Designing a minibinder against ribosomal protein L7/L12

The target is ribosomal protein L7/L12 from an Armatimonadota bacterium, possibly a single domain of it.

Target sequence: MYSRLYPLDDETKPVHVVVLLAAGDRKIQVIKNVREITGSGLKESLELVDSVPQIILRNVTKPDAIRYKERLEAEGAIVEIR

Starting binder sequence: MSEEERRARREALEAVEVMPYESAMDLLEILFYYERQARIYRGRDERAARRYERGASRVYDIFAEELREARARQ

Folding the sequences together gives this model.
Amino acid sequence: MYSRLYPLDDETKPVHVVVLLAAGDRKIQVIKNVREITGSGLKESLELVDSVPQIILRNVTKPDAIRYKERLEAEGAIVEIR
Amino acid sequence: MSEEERRARREALEAVEVMPYESAMDLLEILFYYERQARIYRGRDERAARRYERGASRVYDIFAEELREARARQ
Repeated sequence: MYSRLYPLDDETKPVHVVVLLAAGDRKIQVIKNVREITGSGLKESLELVDSVPQIILRNVTKPDAIRYKERLEAEGAIVEIR
Repeated sequence: MSEEERRARREALEAVEVMPYESAMDLLEILFYYERQARIYRGRDERAARRYERGASRVYDIFAEELREARARQ
């Protein structure tokens, strides 16, 4: 009923979660990007990539989540937005 | 993974925290290359796979040495 009235709500709300499912074959590049995206140190980023599947970001907008997903997928990672 | 492999991985995780960033990244890149090559050859050319596994082991030894040296400074 009100779906057309509230279409922007889902894209602008920072409610999304980015999940790294697999690092792929270019693991060092994925670690580098995870570190840059999350602001974590190298140890933490390596731990995340070693223990996939892992949530790497919470509370992001849909457009931001898409940009992060595309950046990681460009290196061969498998990423999910929830 | 064997207990020895798990220990080497934990030491590498600790070592990257106490090394210069670029040094840690260089070693990790070499490590992942050796590990990938070993996976490719496993079941196809076991002699090559073992050579790459030994290469990975040498990188883990470097991480262990870095960690040992850092702990000695504390």

All structures and binding effects here are predictions from modelled interfaces, not measurements.

The first candidate makes two swaps in the binder's second helix, Y to R at position 21 and L to M at position 28. Computed binding falls far below that of the starting design, which remains the reference, the best design so far. Binder Y21 had rested against target R35 and L42, and binder L28 against target I28, L42 and L46; now the model finds no reliable pose. An arginine near target R35 may be repelled, but the two swaps cannot be judged separately.

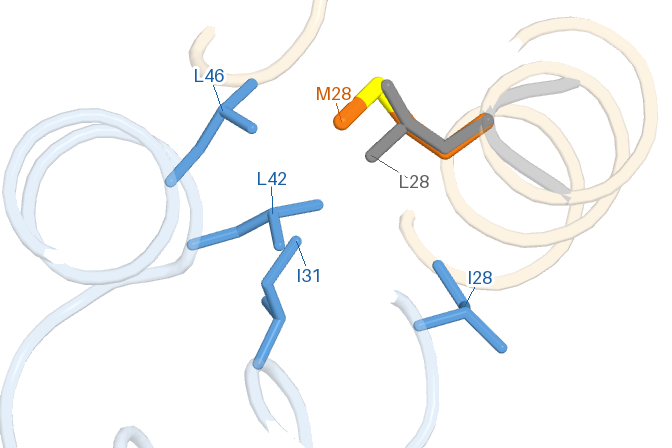
L to M at binder position 28, overlaid on the reference pose, with the old side chain gray, the new one orange, and target I28, I31, L42 and L46 blue. In every panel, a dashed line is a polar contact in that particular model; the text follows the consensus of the predictions, so the two can differ.

The next candidate swaps L to I at position 28 and is less likely to bind, by the model. Leucine reaches target I28, L42 and L46, whereas isoleucine keeps only L46. The two are equal in size, but isoleucine branches closer to the backbone, which probably fits this hydrophobic patch less well.

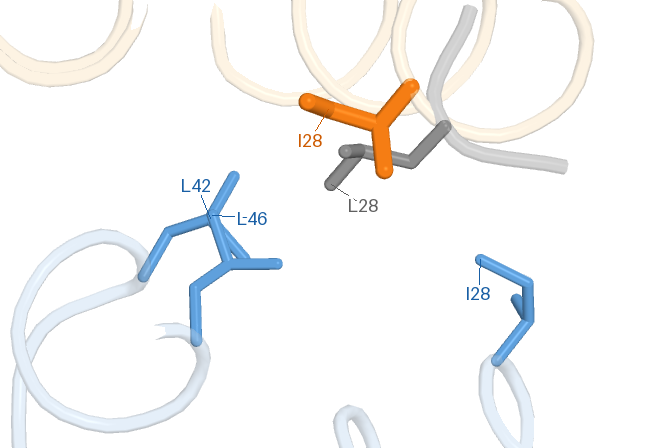
L to I at binder position 28, with target I28, L42 and L46.

Swapping M to Y at position 25 together with F to L at position 32 is predicted to weaken binding greatly. In the reference, binder M25 lies against target I28, K32 and L42, while binder F32, further along the second helix, covers target K27, I28, I31 and L46. The candidate cannot be placed with confidence. Crowding at 25, lost coverage at 32, or both could be responsible.

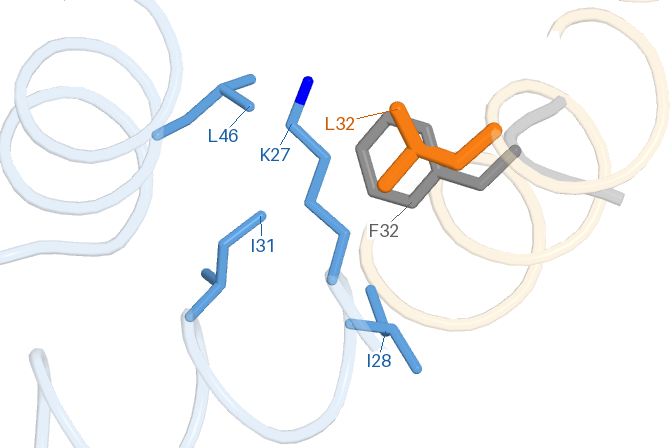
F to L at binder position 32, overlaid on the reference pose beside target K27, I28, I31 and L46.

With M to F at position 25 alone, computed binding goes down sharply. No dependable pose emerges, although the side chain is still hydrophobic. Methionine is slender and flexible, and it may thread between target I28, K32 and L42 in a way that a rigid ring cannot.

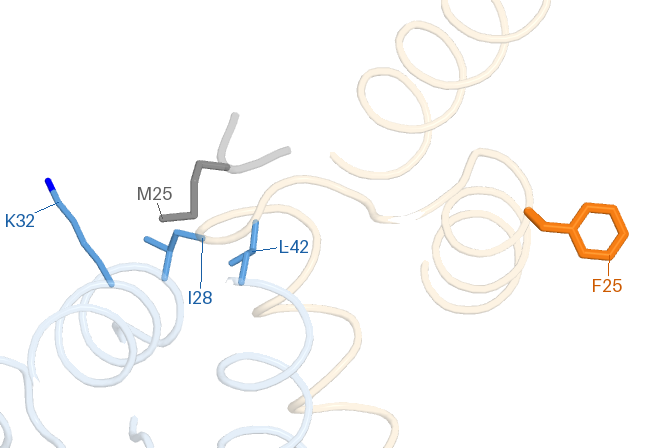
M to F at binder position 25, overlaid on the reference pose beside target I28, K32 and L42.

For Y to L at position 41, the predicted effect is positive, and this candidate becomes the reference. The position lies in the second helix, and neither residue touches the target steadily, so the contacts do not explain the gain. Leucine favors helices and might help the binder hold its shape.

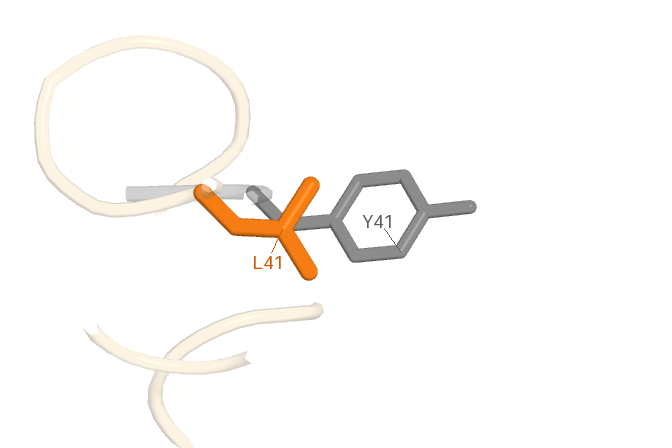
Y to L at binder position 41, with no target residue near enough to draw.

In the first helix, L to I at position 13 is predicted to strengthen binding. Isoleucine meets the same target residues as leucine, K43, L46 and E47, but its neighbors gain ground: binder R9 now presses against target D50, and binder V16 reaches target L46. The altered shape may let this helix settle more snugly. The new reference carries both I13 and L41.

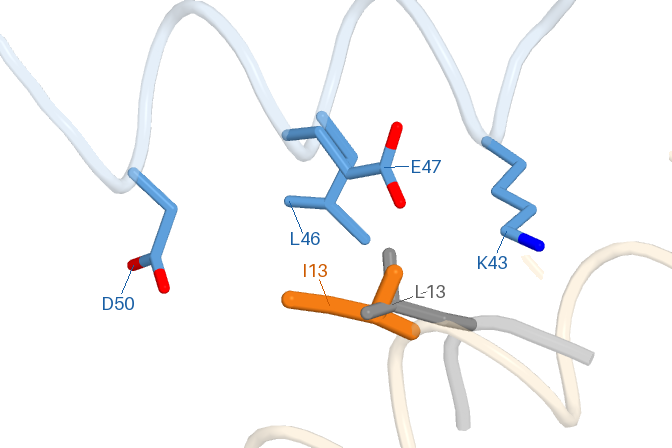
L to I at binder position 13, with target K43, L46, E47 and D50.

Swapping S to E at position 23 leaves computed binding about the same. This second-helix site has no lasting contact with the target before or after, so the added charge apparently finds no partner there. The reference keeps its serine.

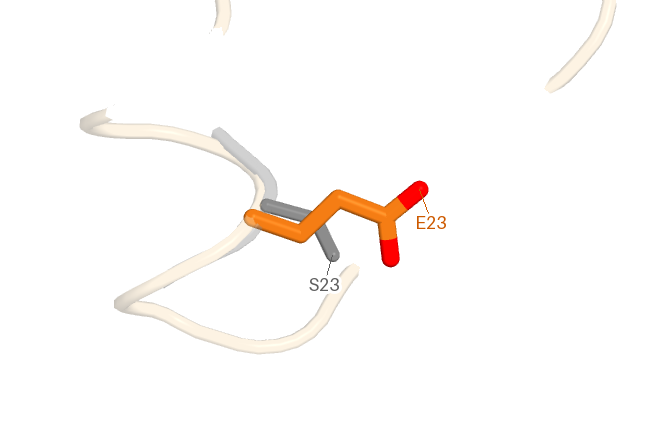
S to E at binder position 23, with no target residue within drawing range.

A candidate with Y to F at position 21 is less likely to bind, by the model. Both rings lie against target R35 and L42, so the packing partners give no explanation. The chemical difference is tyrosine's hydroxyl, which may offer target R35 a polar interaction. Tyrosine stays.

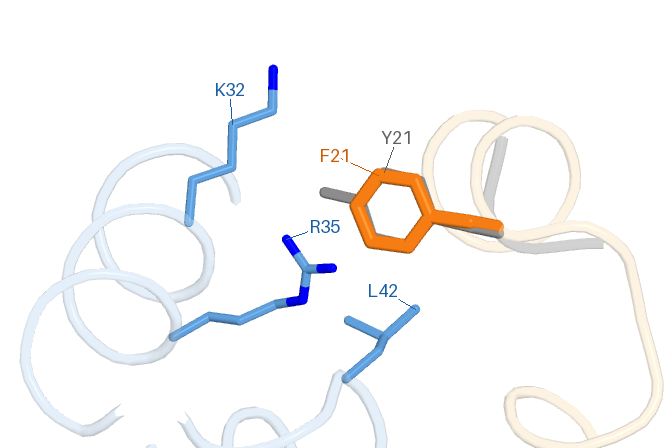
Y to F at binder position 21, with target K32, R35 and L42.

Combining R to V at position 9 with I to T at position 13 has a strongly negative predicted effect, and the binder's placement becomes uncertain. Valine cannot reproduce the salt bridge from binder R9 to target D50. Threonine offers less nonpolar surface than isoleucine to target K43, L46 and E47. Either loss could loosen the first helix.

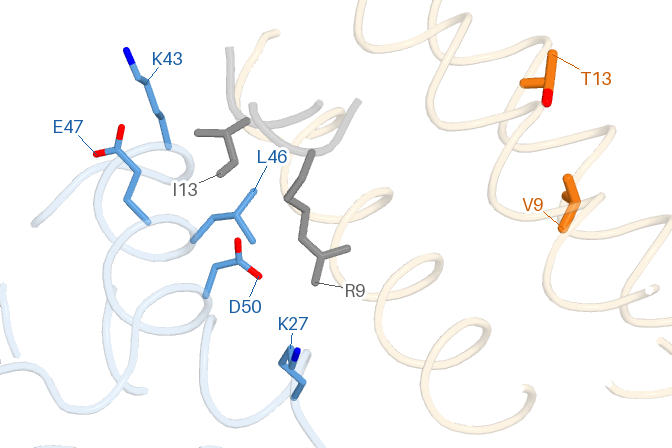
R to V at binder position 9 and I to T at 13, overlaid on the reference pose beside target K27, K43, L46, E47 and D50.

Swapping F to P at position 32 sends computed binding far down, leaving no convincing pose. The reference's ring covers target K27, I28 and I31. Proline removes that broad surface and also lacks the backbone NH needed for helical hydrogen bonding, so it probably harms both the contact and the helix beneath it.

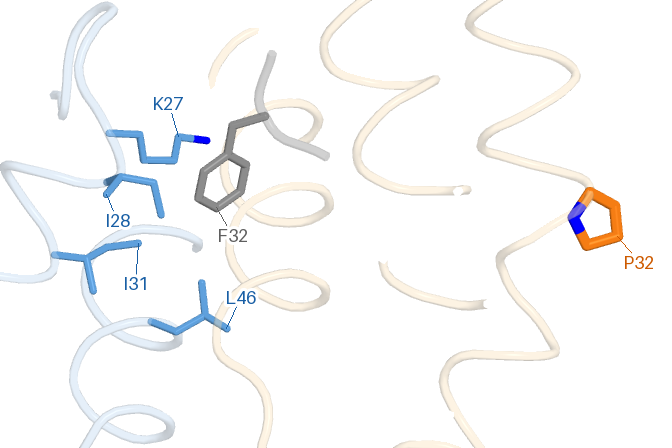
F to P at binder position 32, overlaid on the reference pose beside target K27, I28, I31 and L46.

M to F at position 25 returns, now in a binder carrying I13 and L41, and is again predicted to weaken binding severely. Methionine's fit against target I28, K32 and L42 gives way to an unresolved complex. Getting this result in both backgrounds supports the idea that the site has little room for a ring.

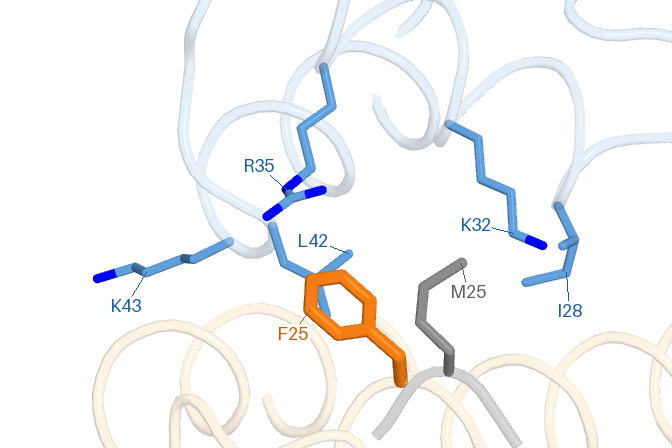
M to F at binder position 25, overlaid on the reference pose beside target I28, K32, R35, L42 and K43.

With L to F at position 28, computed binding goes down. In the current reference the leucine touches target L42 and L46, while phenylalanine, despite its size, touches only L46. Taken with the earlier isoleucine, this suggests that shape matters more here than hydrophobic bulk.

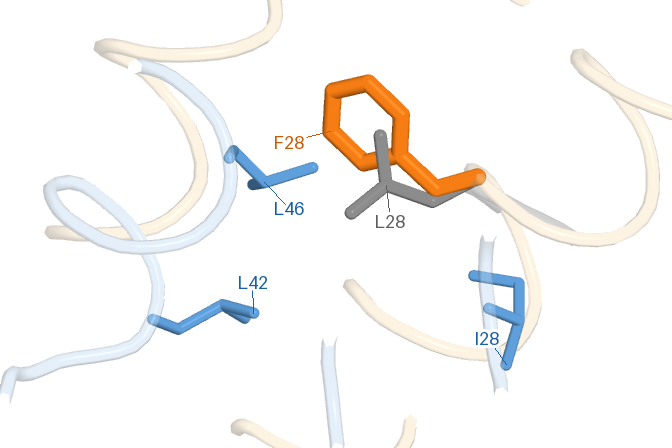
L to F at binder position 28, with target I28, L42 and L46.

Another candidate pairs E to I at position 29 with R to T at position 36, both in the second helix. By the model, it is much less likely to bind. Position 29 stays in contact with target I28, but threonine loses the packing and salt bridge that binder R36 made with D25, in a target loop. That lost charge pair is a plausible cause, though the swap at 29 may contribute.

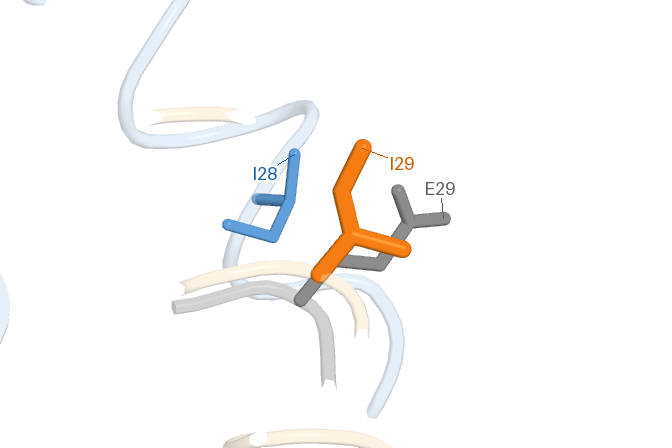
E to I at binder position 29, with target I28.

For I to R at position 13, the predicted effect is strongly negative. Arginine keeps target E47 but gives up K43 and L46, and the packing of binder R9 against target D50 and binder V16 against target L46 also disappears. A long, positive side chain seems poorly suited to a spot between a leucine and a lysine. Binder R9 is no longer near the like-charged target K27, but any relief is evidently insufficient.

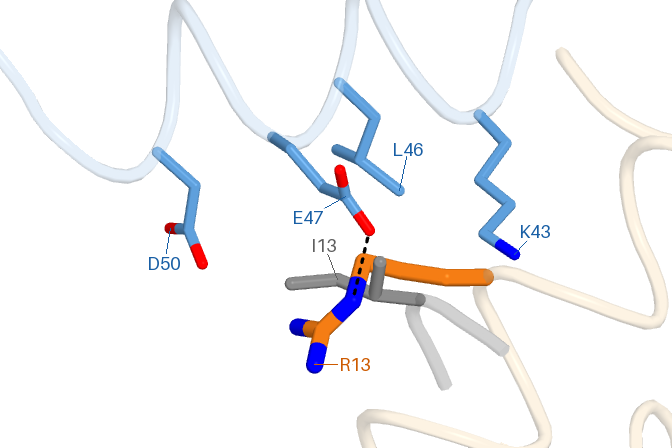
I to R at binder position 13, with target K43, L46, E47 and D50.

Swapping A to M at position 12 along with Y to F at position 60 makes computed binding go up, and both enter the reference. Alanine had no steady contact, whereas methionine extends from the first helix to target L46. Position 60, in the third helix, makes no steady contact in either form. Meanwhile binder R9 loses its packing against target D50, keeping the salt bridge, and binder L28 loses target L42. The methionine contact may outweigh these losses, but neither swap is tested alone.

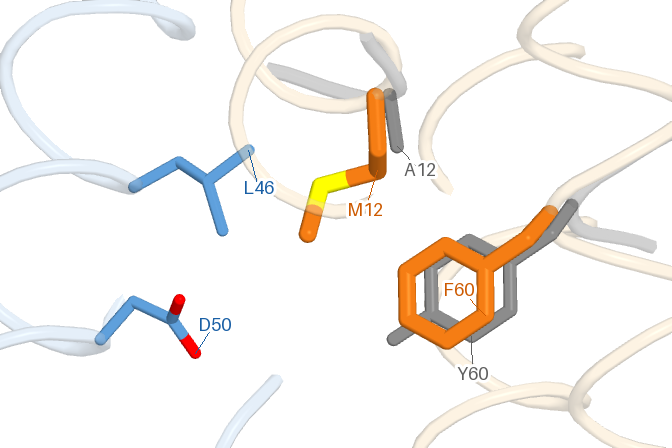
A to M at binder position 12 and Y to F at 60, with target L46 and D50.

V to I at position 16 is predicted to weaken binding greatly. Valine touches target L42, K43 and L46; isoleucine keeps only L42 and K43. Binder M12 and I13 also leave target L46, and the salt bridge from binder E14 to target K43 breaks, although binder L28 regains target L42. The extra carbon may wedge the first helix away from the surface.

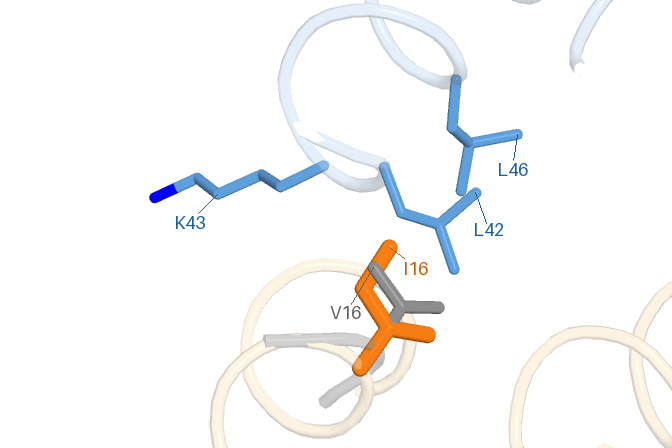
V to I at binder position 16, with target L42, K43 and L46.

A candidate with Y to N at position 21 and F to H at position 32 is far less likely to bind, by the model, and has no trustworthy pose. In the current reference, binder Y21 lies against target R35 and L42 and hydrogen-bonds to R35, while binder F32 covers target K27, I28 and I31. Both replacements are smaller and more polar, so either may sacrifice needed hydrophobic contact.

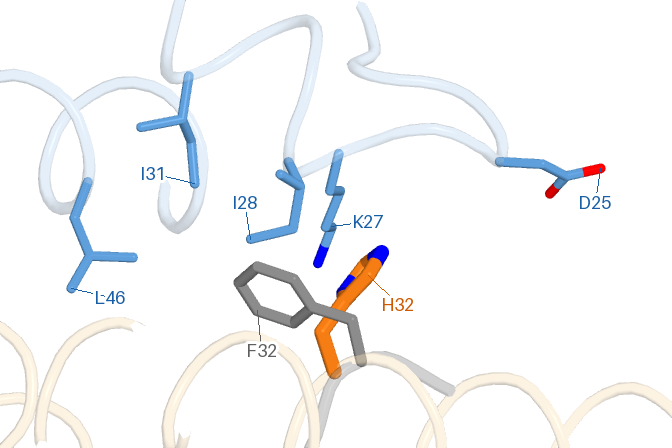
F to H at binder position 32, overlaid on the reference pose beside target D25, K27, I28, I31 and L46.

With A to V at position 24, computed binding drops steeply, and the model cannot settle on a complex. The alanine, in the second helix, only grazes target L42. So light a contact need not mean spare room: valine may crowd the interface or disturb the binder's own helices.

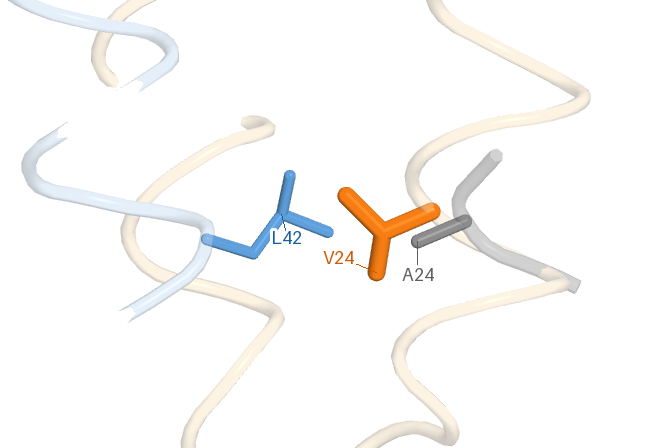
A to V at binder position 24, overlaid on the reference pose beside target L42.

Swapping I to L at position 13 restores the starting residue, and the predicted effect is strongly negative. Isoleucine sits against target K43, L46 and E47, but with leucine no reliable pose is found. The direction agrees with the earlier comparison, yet the gap is larger. Perhaps the intervening swaps, one at neighboring position 12, make the site less tolerant.

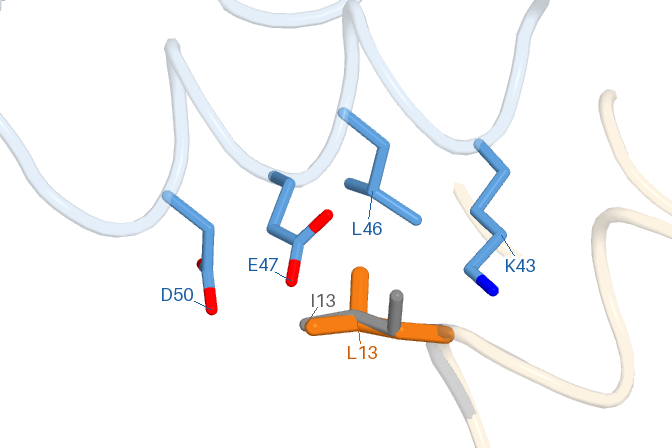
I to L at binder position 13, overlaid on the reference pose beside target K43, L46, E47 and D50.

The best design overall carries A to M at position 12, L to I at position 13, Y to L at position 41 and Y to F at position 60. By the model, it is much more likely to bind than the start, and its interface is predicted with confidence.

Final binder sequence: MSEEERRARREMIEAVEVMPYESAMDLLEILFYYERQARILRGRDERAARRYERGASRVFDIFAEELREARARQ

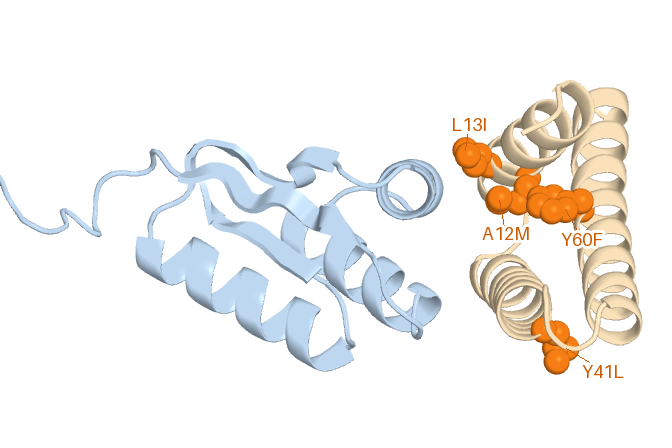
The whole final complex, with the target pale blue, the binder pale orange, and side chains that differ from the start as orange spheres.

The predictions favor a binder that lays two helices over the target's hydrophobic I28, I31, L42 and L46. On the binder's first helix, they prefer isoleucine at 13 and compact valine at 16, with methionine at 12 also reaching target L46. On the second, they prefer tyrosine with its hydroxyl at 21, small alanine at 24, flexible methionine at 25, leucine at 28 and a broad nonpolar ring at 32. Binder L41 helps in the model without a steady contact, while F60 is supported only in company with M12.

Around this core, the favored design pairs opposite charges: binder R9 with target D50, binder E14 and E17 with target K43, and binder R36 with target D25. None of these pairs is tested in isolation. The predictions argue against extra bulk at binder positions 16 and 24, rings at 25 and 28, arginine or leucine at 13, and proline at 32. Above all they favor an exact fit, since even swaps between similar hydrophobic residues can sharply lower computed binding.